A nanobody against a Toprim domain-containing protein from Novosphingobium

The target sequence: MGDPRGSVVQLGAPASDTMNLAEGFEDAESAIVLNNLSGCAAVCGVERYASIFIPDHVRRVVIYSQHGRAAADAIERGSENLTANGRALEIVSPPPRCDWNDALMAKLKARA

The starting nanobody, a VHH of 121 residues: QVQLVESGGGLVQAGDSLRLSCAASGLTVSKYVMGWFRQAPGREREFVASIYKNIIHTYGTDSVKGRFAISRDNAKNTMYLQMNSLKPEDTAVYYCAAKRYSNFDDDYDYWGQGTQVTVSS

The site centred on an exposed target strand, L89 to S93, and a neighbouring helix carrying A72 and E76. The binder's CDR2 ran along that strand, with I56, T58 and framework G60 making backbone-to-backbone hydrogen bonds to it, while CDR3 lay against the helix and the loop around target H67. Numbering is sequential along each chain, not by an antibody scheme. All structures and binding effects here came from computation, not experiment. Each step changed the best design so far, the parent, and was compared with it.

In the first step, the N54D+F104M variant was predicted to perform better than the starting design. Position 54 in CDR2 only grazed target L89, as either residue. In CDR3, F104 had rested on target A72, whereas the flexible methionine lay against R69, and binder Y101 gained a hydrogen bond to target D73. Neither change could be credited alone, and both went into the new parent.

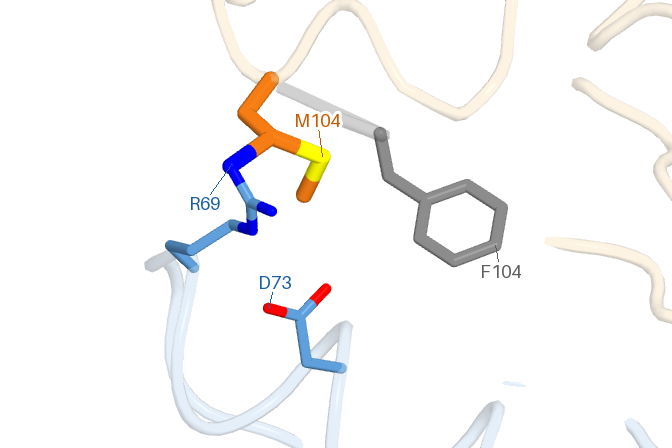
F104M with target R69 and D73, the old binder overlaid on the new pose; close-ups show old side chains in gray, new ones in orange and target residues in blue. Dashes in these pictures mark polar contacts in a single prediction; the text goes by what most predictions agree on, which may be fewer bonds.

Engineered into that parent, Y52H+D54F+T58S+M104F loosened predicted binding. The CDR2 residues at 52 and 54 stayed at the fringe of the interface, S58 kept the backbone bonds to target I91 and S93, and F104 settled on target A72 and I91 instead of R69. These contacts offered no clear reason for the loss, and the set was dropped.

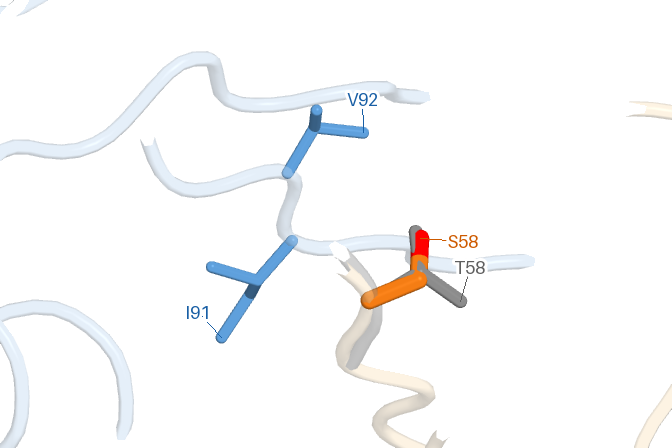
T58S with target I91 and V92.

With T58S alone, the model left the parent as the better binder. The backbone bonds to target I91 and S93 survived, so the contacts did not explain it. Threonine's branched side chain favors a strand conformation, which may have helped in this particular setting. T58 stayed.

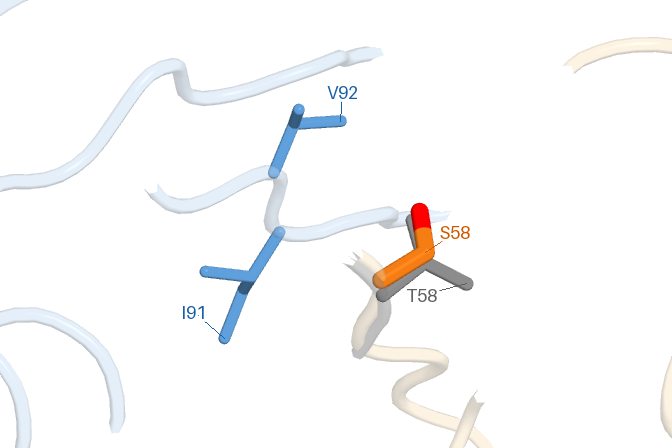
The single change T58S beside target I91 and V92.

Against the target, the Y52L+Y59G variant was computed to perform far worse than the parent. Binder Y52 had only brushed target E76, but Y59 had lain across H67, S93 and P96. Glycine removed that ring and made the CDR2 backbone more flexible, a plausible cost, though not separable from Y52L. The variant could not be placed reliably on the target and was discarded.

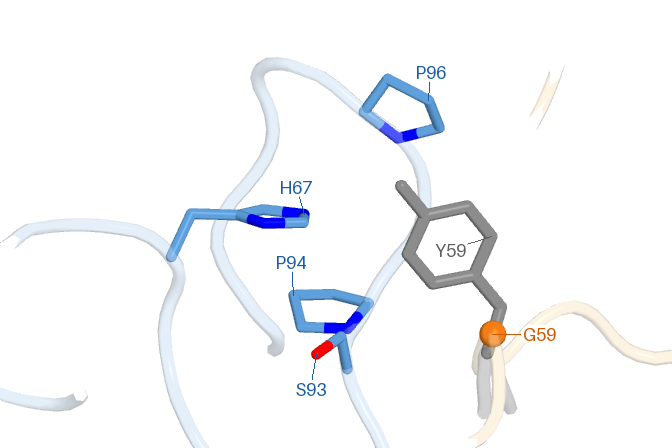
Y59G with target H67, S93, P94 and P96.

Introducing I55P+I56V+T58S+Y59F greatly weakened predicted binding. Again no trustworthy pose emerged, and the parent stood. All the changes fell in the stretch that paired with the target strand, where I55 had nestled against target L89 and I91. Proline restricts the backbone and suits strands poorly, which made it a suspect, but nothing isolated it.

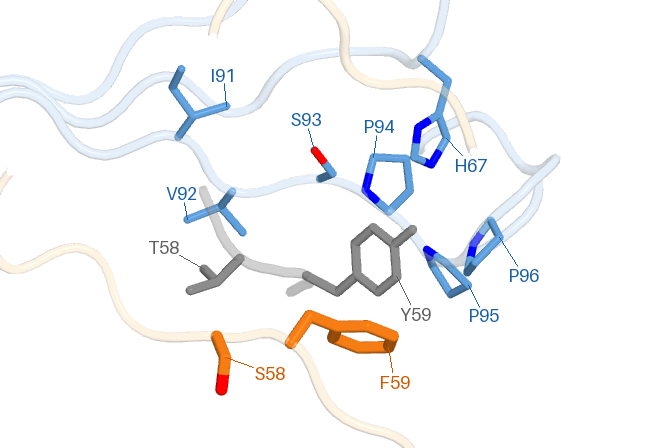
Y59F and T58S with target H67 and the stretch from I91 to P96.

With S102F in place, the parent was outperformed by a wide margin in the prediction. The CDR3 serine had made no lasting contact; the phenylalanine reached target A72, E76 and I91, spanning helix and strand. The pose shifted. Binder Y52 now leaned on target E76 and hydrogen-bonded to it, Y59 traded target S93 for P95, and Y101 let go of target D73 and E76. Covering nonpolar surface with a ring probably drove the gain, and this became the parent.

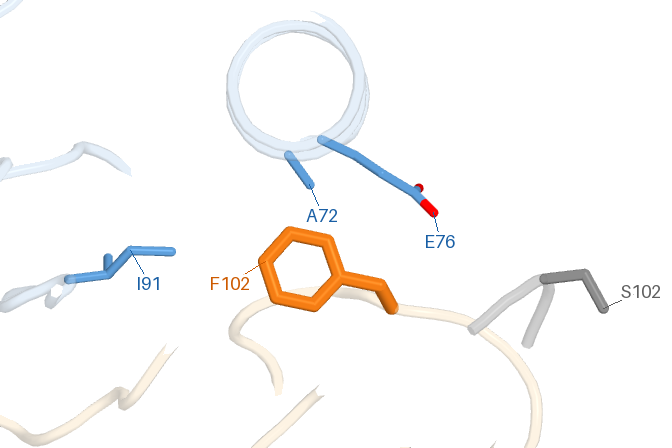
S102F with target A72, E76 and I91, the old binder overlaid on the new pose.

Next, the H57R variant was predicted to perform worse than the parent. Like histidine, arginine lay against target I91 and hydrogen-bonded to S93. The differences were nearby: binder Y59 slid from target P95 to S93, M104 moved from A71 to H67, and D105 lost a hydrogen bond to H67. The longer side chain may have unsettled these particular neighbours, and it was not kept.

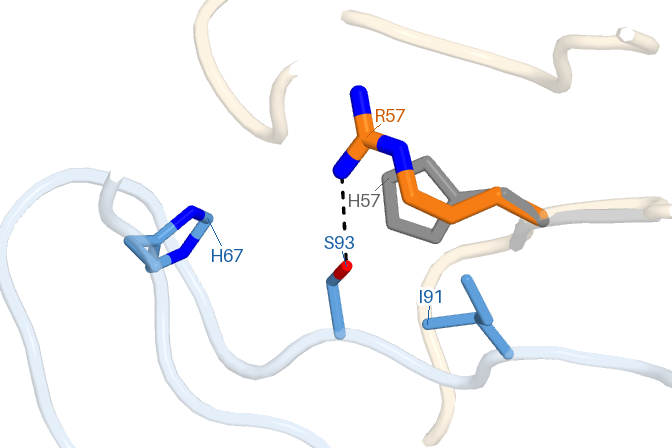
H57R with target H67, I91 and S93.

Built into the parent, Y52F preserved binding in the model. Removing the hydroxyl cost the hydrogen bond to target E76, but the ring still rested on that residue, suggesting that the bond itself contributed little. The parent kept its tyrosine.

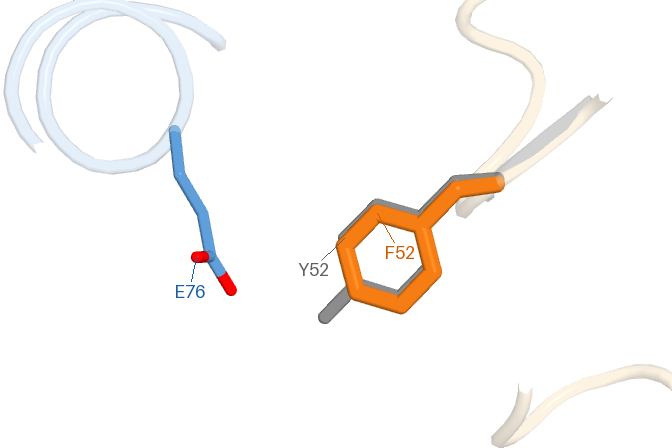
Y52F with target E76.

Once H57R+T58S+Y59S+M104F went in, the parent was predicted to be outperformed. R57 and S58 held their predecessors' contacts, while S59 gave up target P95 and P96 and only skimmed V92 and S93. F104 kept the methionine's contacts with target A71, A72 and I91 and added S65 and H67. The binder's framework joined in too, D62 forming a salt bridge with target K107 and K65 hydrogen-bonding to the backbone of target L34. In exchange, binder K53 lost its salt bridge to target E76, Y52 no longer leaned on E76, and F102 left I91.

H57R and T58S had each hurt alone, so either their effects depended on their neighbours or the other changes outweighed them. A smaller residue at 59 may have let the framework approach, but that was not isolated. The whole set was carried forward.

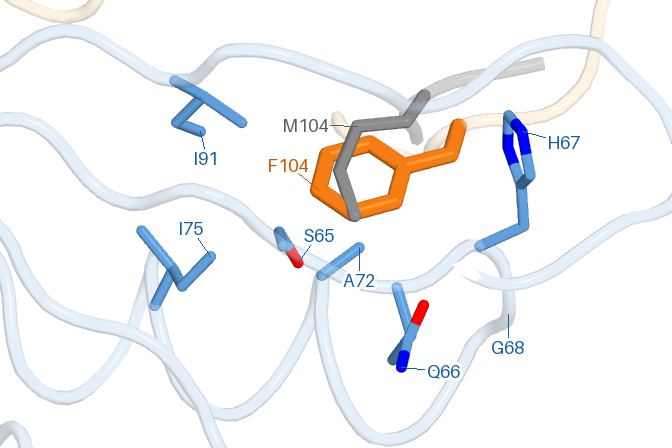
M104F with target S65 to G68, A72, I75 and I91.

The S59K+F102Y variant performed worse than this new parent in the calculation. K59 remained peripheral, and Y102 sat on target A72 and E76 as phenylalanine had. Binder Y52 and I55 gained contact with target E76 and S79, respectively, but F104 lost I91 and binder K65 lost its bond to L34. The added charge or the hydroxyl could have nudged the fit, and neither was retained.

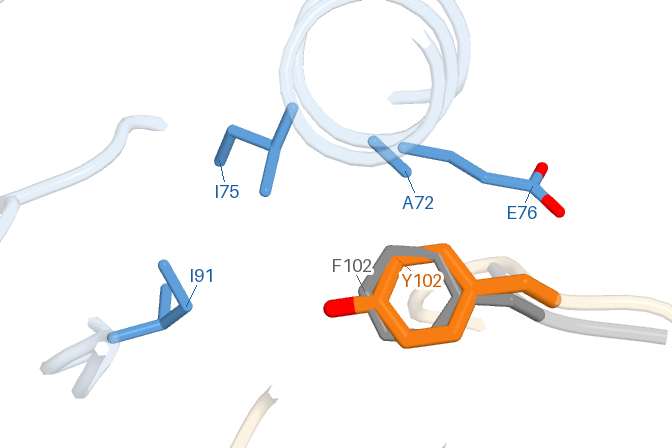
F102Y with target A72, I75, E76 and I91.

Adding Y52F+I55F+S59G+F104Y loosened predicted binding sharply. With no dependable pose, there were no new contacts to read. Y52F had been tolerated in an earlier parent, so suspicion fell more on the bulkier residue against target L89 and I91, the glycine in CDR2, or the hydroxyl in F104's snug site. The parent was unchanged.

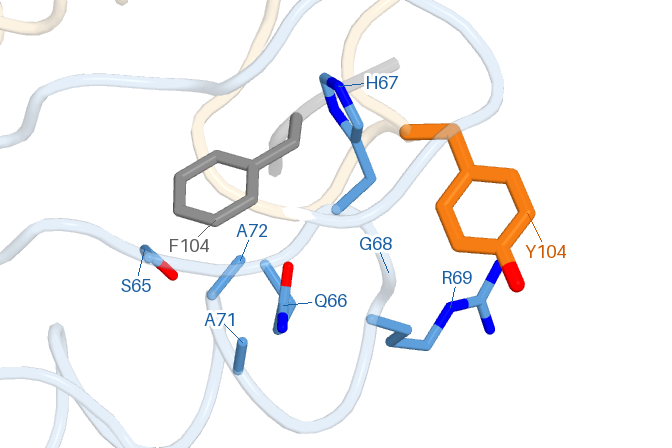
F104Y with target S65 to R69, A71 and A72, the variant overlaid on the earlier design's pose.

With R57H+S58T+S59Y+F102S, the parent remained much the better binder by prediction. This restored the starting sequence apart from D54, and the pose shifted. The strand pairing held, Y59 returned to target H67, S93 and P96, and Y101 returned to the helix. But S102 merely grazed target R69, F104 lost target S65, and the framework links to target K107 and L34 disappeared. The result fitted the earlier value of F102, although the CDR2 changes could have shared the blame. The reversions were dropped.

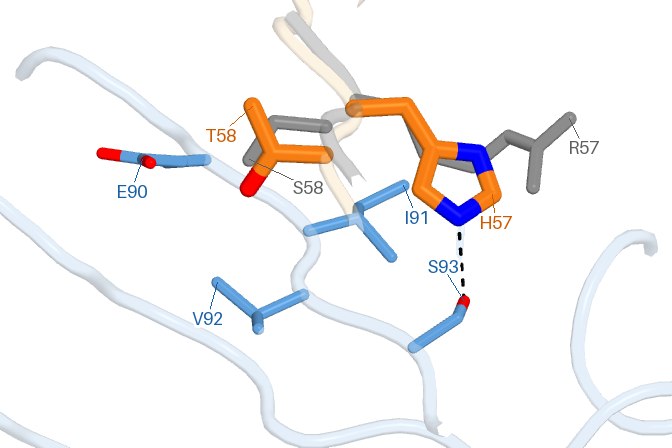
S58T and R57H with target E90 to S93.

Against the target, the Y52K variant was modelled as far worse than the parent. Lysine turned the hydrogen bond with target E76 into a salt bridge, attractive on paper. Yet binder F102 lost its hold on target A72 and E76, and F104 lost target S65. Since phenylalanine had been tolerated at 52, the ring there probably helped seat CDR3, a job the charge pair could not do. Y52 stayed.

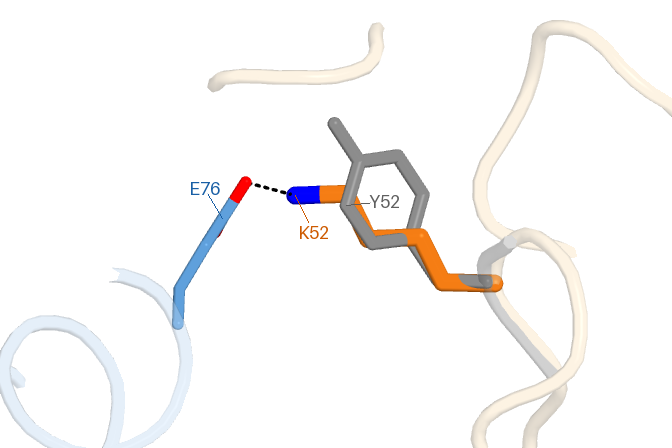
Y52K with target E76.

Engineered into the parent, S59L+F104S greatly reduced predicted binding. L59 only brushed target S93 to P95, while S104 held none of the phenylalanine's contacts with target S65, H67, A71, A72 and I91. Emptying that site seemed the likelier cause, though the leucine was not tested alone. Both were discarded.

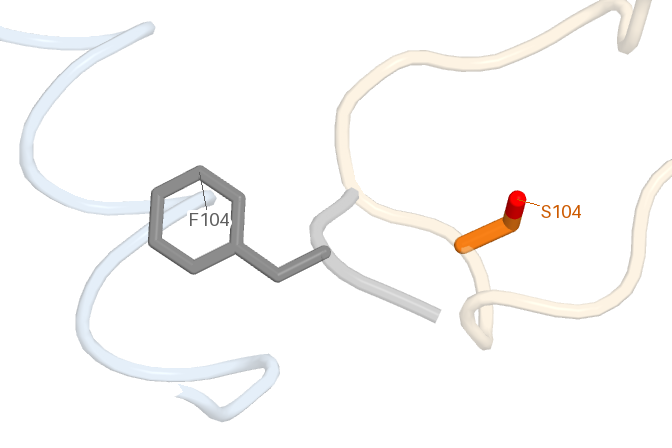
F104S, with the old binder overlaid on the new pose and no target residue near enough to draw.

With D54I+R57F+F102W+F104M, the model made the parent by far the better binder. Several contacts were added: binder I54 met target T83, I56 and S58 engaged E90, and W102 reached I75 and hydrogen-bonded to E76. However, F57 could not make the side-chain bond to target S93, and M104 found no steady partner. Methionine had made contacts beside F102, so the larger tryptophan may have displaced it. None of these changes was kept.

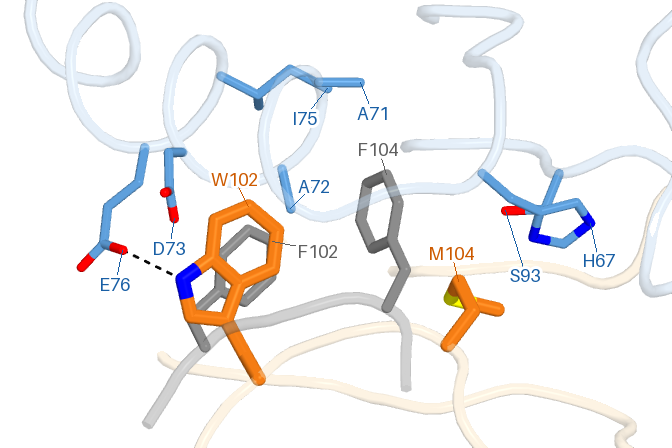
F104M and F102W with target H67, A71 to D73, I75, E76 and S93.

The N103K variant was predicted to perform far worse than the parent. Between the CDR3 phenylalanines, asparagine had only grazed target A72. Lysine put a positive charge near target R69, and repulsion was the natural explanation. N103 stayed.

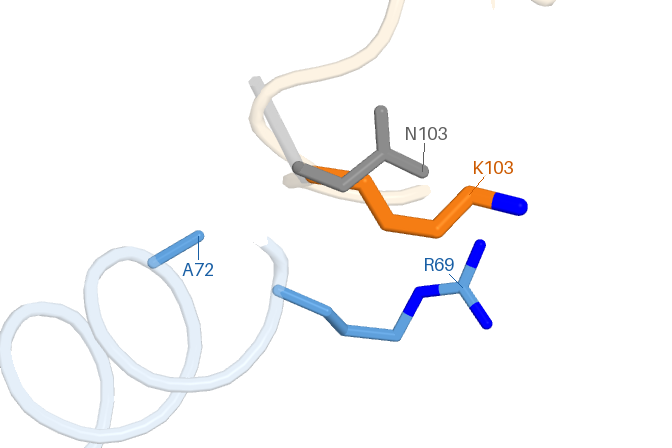
N103K with target R69 and A72.

The best design overall was therefore the parent from the ninth step, differing from the start by N54D+H57R+T58S+Y59S+S102F. It was predicted to bind far better than the start, with a confidently modelled interface.

Its sequence: QVQLVESGGGLVQAGDSLRLSCAASGLTVSKYVMGWFRQAPGREREFVASIYKDIIRSSGTDSVKGRFAISRDNAKNTMYLQMNSLKPEDTAVYYCAAKRYFNFDDDYDYWGQGTQVTVSS

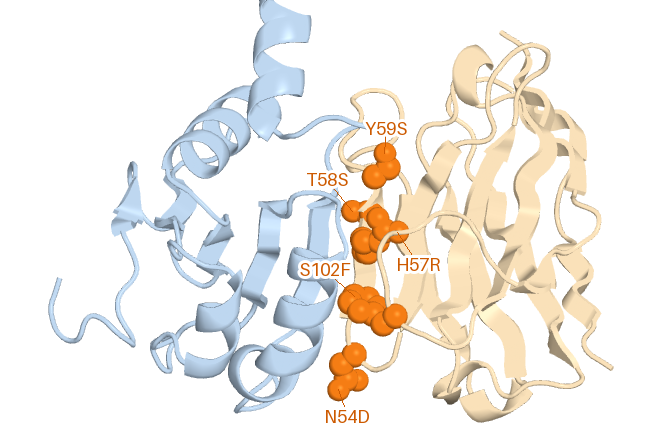
The final complex, with the target in pale blue, the binder in pale orange and side chains that differ from the start as orange spheres.

For this target, the predictions favored a binder that paired its backbone with the L89 to S93 strand through positions 56, 58 and 60, with isoleucine at 55 against L89 and I91 and a side chain at 57 able to hydrogen-bond to S93. They favored phenylalanine at 102 over target A72 and E76, the clearest single gain, and an aromatic ring at 52 beside E76. Position 104 appeared to need a large hydrophobic residue, phenylalanine in the best design, between target H67, A71, A72 and I91. Around this core, framework E44 and D62 formed salt bridges with target R97 and K107, T61 rested on P95, and binder K65 bonded to L34 and N35, though none was varied directly. R57, S58 and S59 were favored only as a group with F104.

The predictions argued against lysine at 52, a positive charge at 103 near target R69, and serine at 102. Less certainly, since these came only in combinations, they disfavored proline at 55, glycine at 59, serine at 104, and rings larger or more polar than phenylalanine at 102 or 104.